Nanobody substitutions at a site on ParE

An aspartate on a helix of the bacterial plasmid stabilization protein ParE draws hydrogen bonds from the backbone of a nanobody's CDR2 loop. All structures and binding changes here are a computer model's predictions, not experimental observations.

Target ParE: MAHIKLTRRANLDLVAIYDYSTEQWGEHVADEYINGLQNVLLLLQDNPKLLTYNPTISSRFQCFRHQKHWLICETIGDVIIVLTVLHTSMNLLENLKKYEPSLEQEAETLYKRLKN

Starting nanobody: QVQLVESGGGLVQAGGSLRLSCAASGSISRFNSMGWYRQAPGKQRELVAAIGLAGSTNYADSVKGRFTISRDNAKNTVYLQMNSLKPGDTAVYYCNLVGFIDYSLYRYWGQGTQVTVSS

Computed backbone of the complex, before any changes:
Amino acid sequence: MAHIKLTRRANLDLVAIYDYSTEQWGEHVADEYINGLQNVLLLLQDNPKLLTYNPTISSRFQCFRHQKHWLICETIGDVIIVLTVLHTSMNLLENLKKYEPSLEQEAETLYKRLKN
Amino acid sequence: QVQLVESGGGLVQAGGSLRLSCAASGSISRFNSMGWYRQAPGKQRELVAAIGLAGSTNYADSVKGRFTISRDNAKNTVYLQMNSLKPGDTAVYYCNLVGFIDYSLYRYWGQGTQVTVSS
């Protein structure tokens, strides 16, 4: 069974998604979206092979789509680290390439804390 | 840690009603969902109903229209109102909470409460 851990960046992405959805469509819709995302994370925890590489999104990180967002992840040992959550309308290749070194550093730092 | 304490199970005649309660205590993240699963002898545990922080609900098809889930955020308590009970609803009912602690995904279960529906 894999363990799911969010980086600080990924957690802030979830807060931003919830706040935006609340403003646009109200708390009920935002609540449904976040609950759906939590269910996806539980699914990935039980079925980590559902994370795959998609070269149109990233050649470096694993990806999984939930509705209008991509979960960008890296698996280290038995831990799935959610690095960031990005909207499908973004220029994902350009954004992920730009931030790749910092995302890699965040994942490594988080993994080392979990091992200690 | 989160602790979940269920109450409200028991024996009831077919067509009757029960109300289950589950109080959560401990460190509970902002984004969480609470719910009820059930397990009958020889069967897999299955979702009955779930409710998000802002009240969005999800029900198993077998209980729609008969069961109502609700939550009291001030008490961190989830309720399951079970009406028109059938013998097929006989199971151990487990409270469930899903959320994040220190950015780690977690899933907590209660000890379960027996619901028995007699013919």

Numbering is sequential along each chain, not by an antibody scheme. The aspartate is ParE's D31. Nanobody CDR1 meets helical target residues, while CDR3 runs along the target's I4–L6 strand. Substitutions are always in the nanobody, and each design is compared with the baseline, the best so far, initially the starting sequence.

1. What does N32T+G55Q+D102E do? Prediction: It impairs binding, and no reliable pose emerges. The backbones of G55 (CDR2) and D102 (CDR3) originally bond to ParE's D31 and K5. Glutamine may strain a turn suited to glycine, but no substitution is isolated.

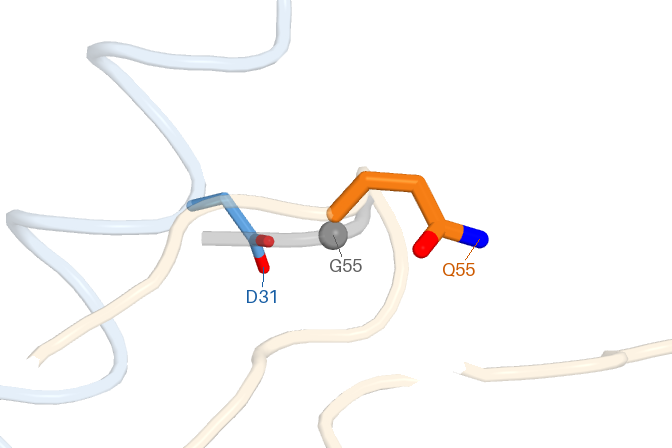
G55Q near ParE's D31, with the old side chain gray, the new one orange and target residues blue. Throughout, dashed lines are the polar contacts of just the one model drawn; the text goes by what most predictions agree on, which may be fewer bonds.

2. How does G52T+G99E+F100Q+Y103F fare? Prediction: Binding is greatly impaired, with the pose uncertain. In CDR3, F100 normally rests against ParE's L6 and L41. Polar glutamine probably suits these leucines poorly, and replacing two glycines at the interface may add crowding.

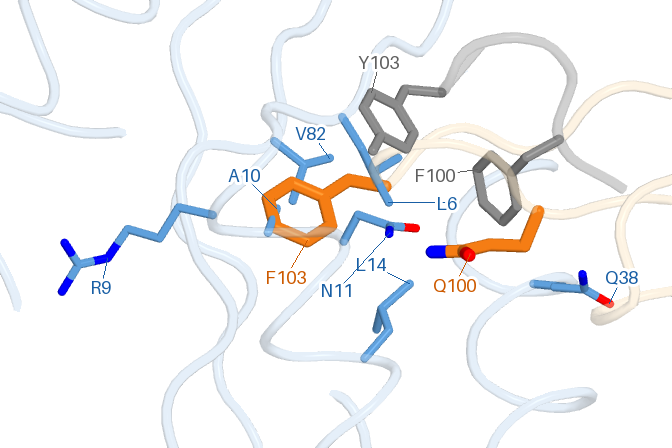
Y103F and F100Q overlaid on the baseline pose, near ParE's L6, N11 and Q38.

3. What about V98P alone? Prediction: It greatly impairs binding and leaves no dependable pose. Valine, at the base of CDR3, touches ParE's L42. Proline is also nonpolar, so its constrained backbone and missing amide hydrogen are the likelier problem.

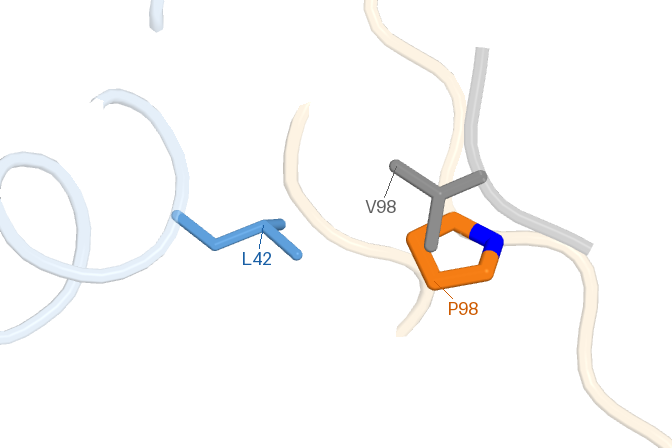
V98P overlaid on the baseline pose, beside ParE's L42.

4. What follows from L53F+F100V+S104Q+R107L? Prediction: Binding is greatly impaired, and the model cannot place the nanobody reliably. Valine may not reach the target leucines that F100 covers, while glutamine may be too long to reproduce S104's hydrogen bond to ParE's K5.

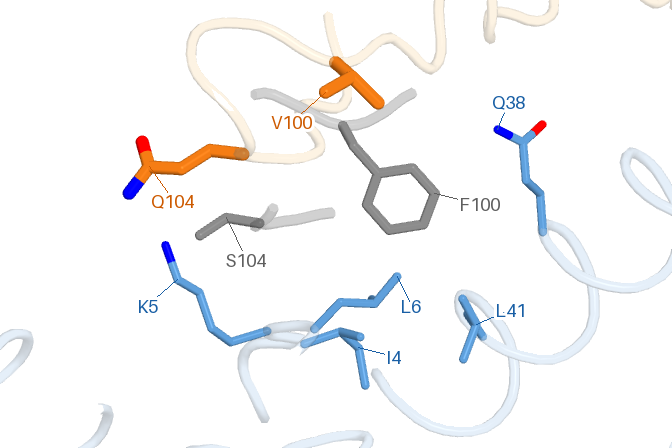
S104Q and F100V overlaid on the baseline pose, near ParE's K5, L6 and L41.

5. How does G55L+Y103D+L105V+R107E compare? Prediction: It greatly impairs binding, with no settled pose. CDR3's Y103 and L105 pair backbones with ParE's L6 and I4, and L105 also meets its L41 and L42. Shorter side chains and added negative charge may suit this nonpolar patch poorly.

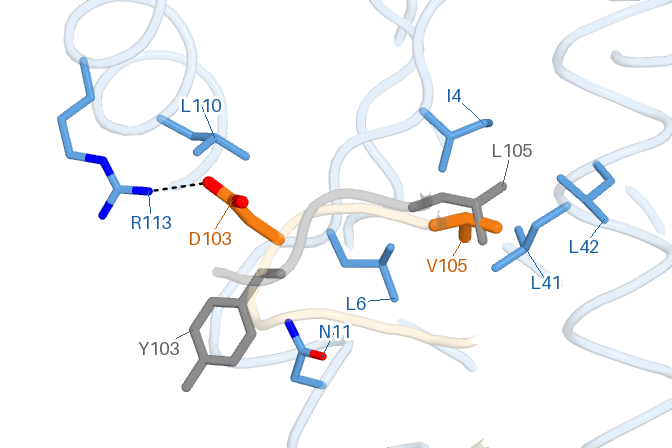
Y103D and L105V near ParE's I4, L6, L41 and L42.

6. What is the effect of A54H? Prediction: Binding is impaired and the pose becomes uncertain. This CDR2 alanine fits against ParE's E27 and D31, bonding to D31 through its backbone. A ring may be hard to accommodate there.

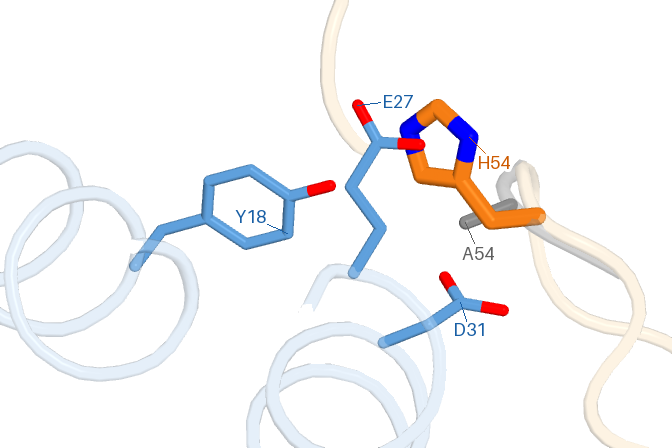
A54H near ParE's Y18, E27 and D31.

7. What happens with G55N+F100L+D102E+L105T? Prediction: The combination greatly impairs binding, yielding no trustworthy pose. F100 and L105 both cover ParE's L41. Leucine and threonine offer less nonpolar surface, a plausible cause, although G55 and D102 change too.

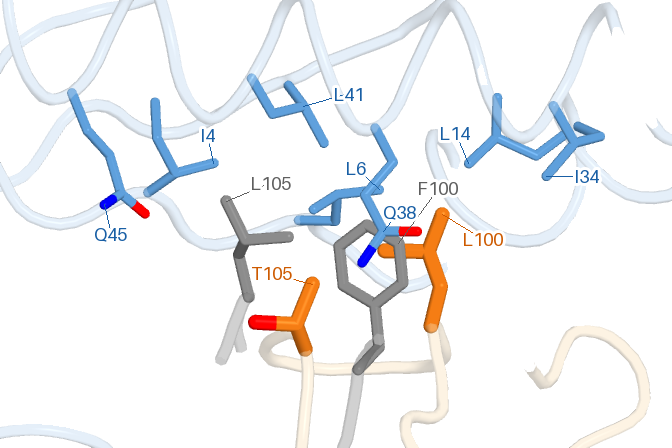
F100L and L105T near ParE's I4, L6 and L41.

8. What does A54T+G55I+S104N bring? Prediction: Binding is greatly impaired, and placement is unreliable. Adjacent beta-branched residues may distort the CDR2 turn around ParE's D31; asparagine could also disturb CDR3's bond to the target's K5.

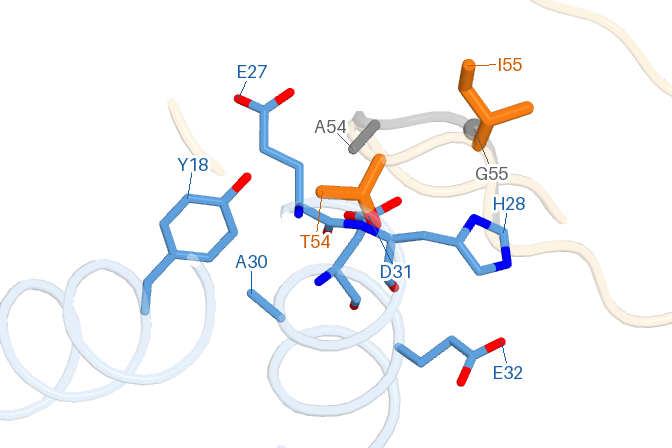
A54T and G55I overlaid on the baseline pose, near ParE's E27, H28 and D31.

9. How does L53N fare? Prediction: It improves binding and becomes the baseline. Both leucine and asparagine at this CDR2 position bond to ParE's D31 through the backbone, so the contacts do not explain the gain.

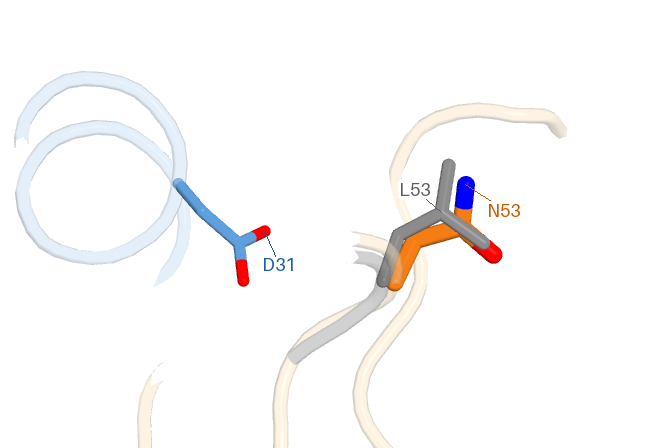
L53N beside ParE's D31.

10. What about A54L+Y103F+S104T? Prediction: Binding is impaired, and the nanobody sits differently. Residue 54 leaves ParE's E27 and D31 for L12, residue 103 loses its backbone pairing with the target's L6, and residue 104 bonds to its Q38 instead of K5. The shift cannot be traced to one substitution.

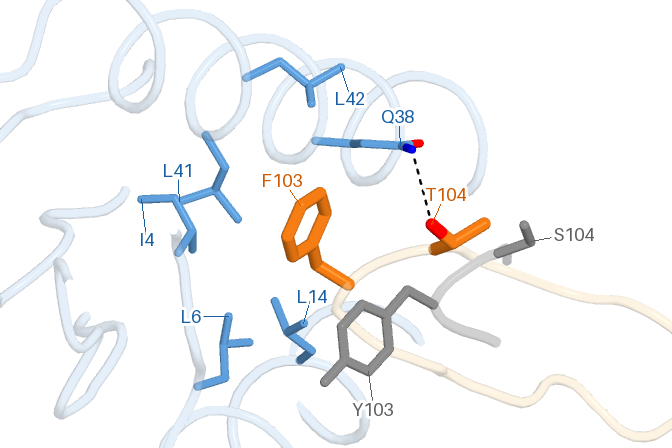
Y103F and S104T near ParE's L6, Q38 and L41, with the baseline nanobody overlaid on the new pose.

11. What results from N53V+N58K+S104T? Prediction: Binding improves, and all three enter the baseline. V53 retains the backbone bond to ParE's D31, T104's hydroxyl can serve as serine's did in bonding to the target's K5, and CDR2 position 58 still has no lasting contact. These similar contacts leave the gain unexplained.

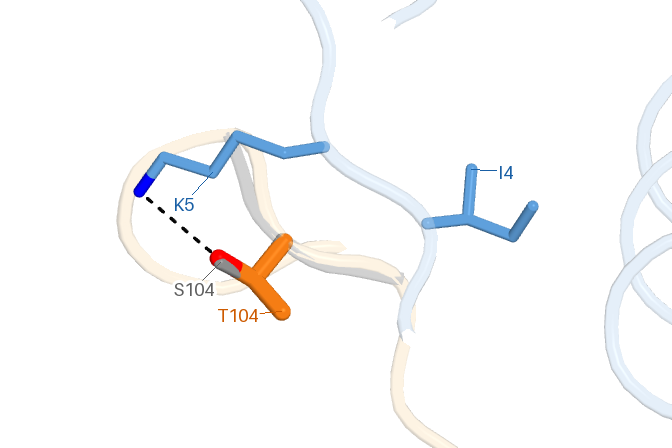
S104T beside ParE's I4 and K5.

12. How does F31R+N32L+T104W compare? Prediction: It greatly impairs binding and changes the pose. CDR1's F31 nestles among ParE's L14, V15, Y18 and I34, whereas arginine finds no steady partner, plausibly because that surface is largely nonpolar. L32 now meets the target's V15 and Y18, and W104 trades the K5 bond for contact with its Q38 and L42.

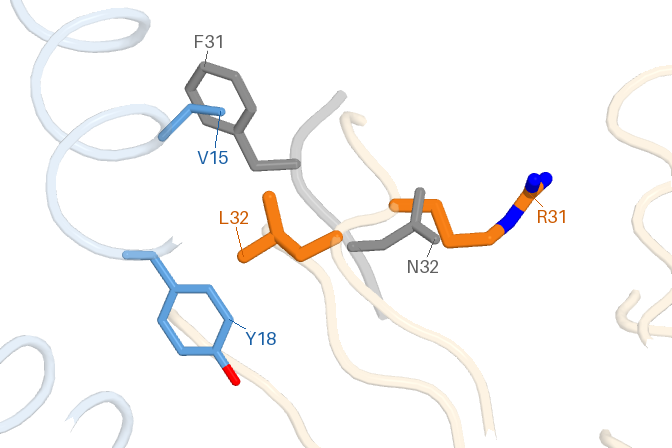
F31R and N32L near ParE's V15 and Y18, with the baseline nanobody overlaid on the new pose.

13. What does S56N do? Prediction: It impairs binding. This CDR2 serine hydrogen-bonds to ParE's D31 and N35. Asparagine touches the target's H28 and E32 but loses those bonds, including the backbone bond to D31, perhaps because it is too large to sit as close.

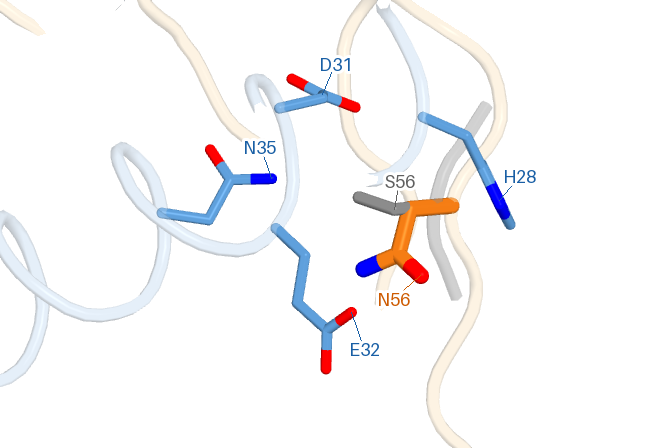
S56N among ParE's H28, D31, E32 and N35.

14. And S56A? Prediction: Binding is essentially unchanged, and the baseline keeps serine. Alanine gives up the hydroxyl's bonds but preserves the backbone bond to ParE's D31 and fits against its H28, D31 and E32. Close fit appears to matter more than the hydroxyl.

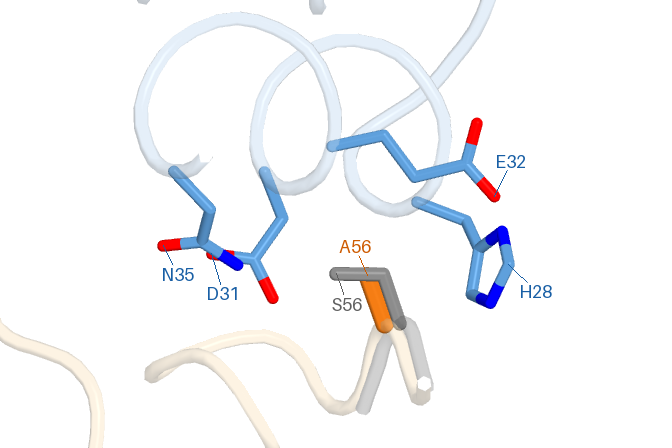
S56A among ParE's H28, D31, E32 and N35.

15. What follows from F31W+G52L+S56G+L105R? Prediction: Binding is greatly impaired, with no convincing pose. Arginine would put charge where L105 meets ParE's I4, L41 and L42. Added bulk at nanobody positions 31 and 52 could also contribute.

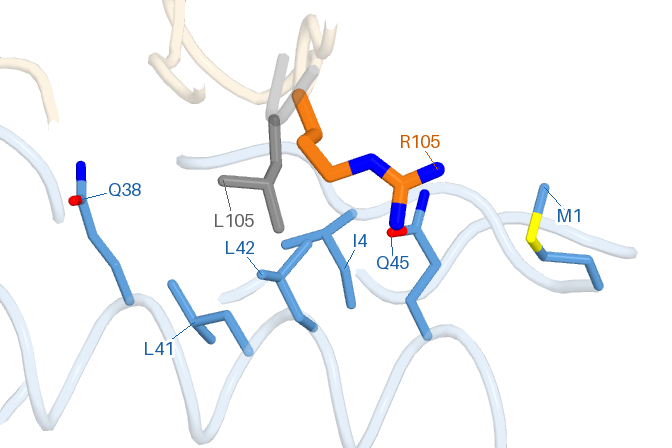
L105R overlaid on the baseline pose, near ParE's I4, L41 and L42.

16. How does S56R+G99M+F100L+Y103R fare? Prediction: It greatly impairs binding and leaves the pose unresolved. CDR3 loses both aromatic rings that contact ParE's L6. Arginine at 56 might complement the target's D31 and E32 in charge, but probably needs more room.

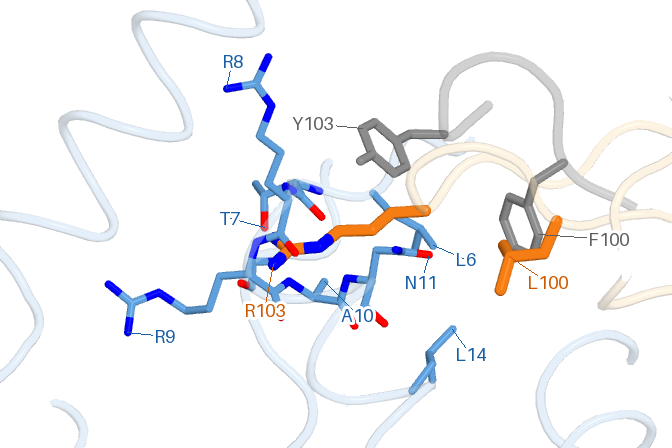
Y103R and F100L overlaid on the baseline pose, near ParE's L6, R8 and N11.

17. What is the effect of S33I+S56A+T57A+R107Q? Prediction: It improves binding and becomes the baseline. CDR1's I33 lies against ParE's N35 and Q38, which serine only grazes, and CDR3's Q107 meets the target's L42 more fully than arginine does. A56 fits as in design 14, A57 has no steady contact, and F31 loses its backbone bond to ParE's Q38. Since S56A alone is neutral, the fuller contacts at 33 and 107 are plausible, unproven sources of the gain.

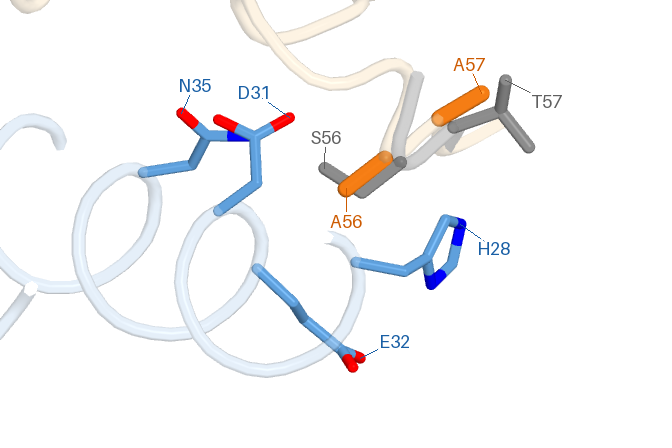
S56A and T57A near ParE's H28, D31, E32 and N35.

18. What about A56G? Prediction: Binding is impaired. Glycine keeps its backbone bond to ParE's D31 but loses alanine's contacts with the target's H28, D31 and E32. V53's bond to D31 also disappears, and the return of F31's bond to ParE's Q38 does not compensate. The methyl group probably helps seat CDR2.

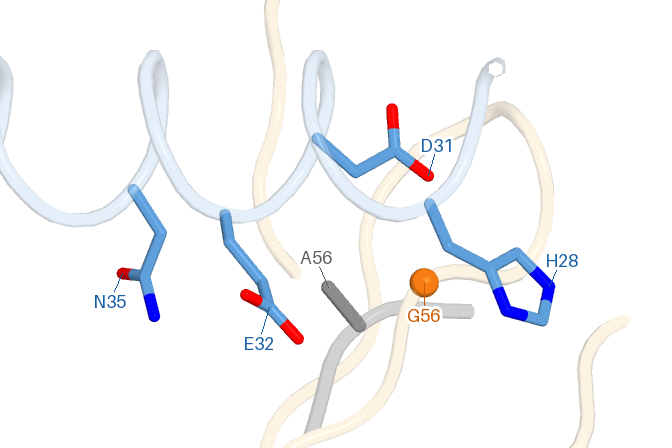
A56G among ParE's H28, D31, E32 and N35.

19. How does N32T+I33L+A54I+Y103V compare? Prediction: It greatly impairs binding. V103 keeps its backbone pairing with ParE's L6 but exchanges side-chain contacts with L6 and N11 for the target's K5 and L114. L33 and F100 lose touch with ParE's Q38, and D102 loses its bond to K5, although F31 regains its Q38 bond. I54 preserves alanine's contacts, suggesting that the trouble lies more in CDR3 or at position 33.

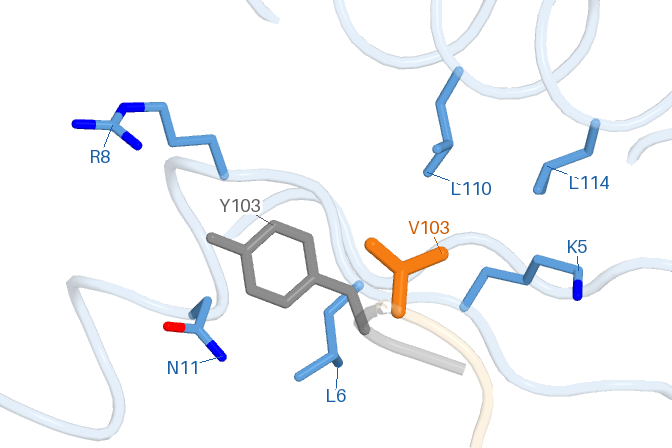
Y103V near ParE's K5, L6, N11 and L114.

Design 17 is the best overall, carrying S33I+L53V+S56A+T57A+N58K+S104T+R107Q relative to the start. It is predicted to improve binding greatly, with a confidently modelled interface.

Final nanobody: QVQLVESGGGLVQAGGSLRLSCAASGSISRFNIMGWYRQAPGKQRELVAAIGVAGAAKYADSVKGRFTISRDNAKNTVYLQMNSLKPGDTAVYYCNLVGFIDYTLYQYWGQGTQVTVSS

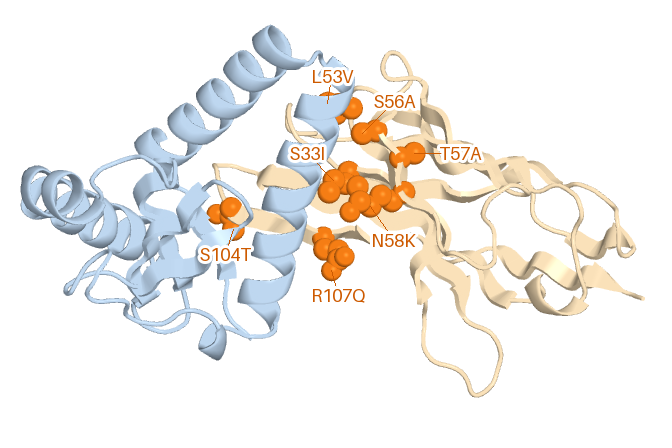
The final complex, with ParE pale blue, the nanobody pale orange and side chains that differ from the start as orange spheres.

Against ParE, the predictions favor a compact CDR2 whose backbone at 53–56 bonds to the target's D31, with A54, G55 and serine or alanine at 56. In CDR1, they favor aromatic F31 on the target's nonpolar helix surface and I33 against its N35 and Q38, with R30's salt bridge to ParE's D19 retained though never varied. In CDR3, they favor large hydrophobic side chains at F100, Y103 and L105, backbone pairing with the target's strand, a small hydroxyl residue at 104 for ParE's K5, and V98 and Q107 beside its L42.

Single substitutions argue against proline at 98, histidine at 54, and asparagine or glycine at 56. Replacing G55, or shrinking or charging the hydrophobic residues, also looks unfavorable, though that evidence comes only from combined substitutions.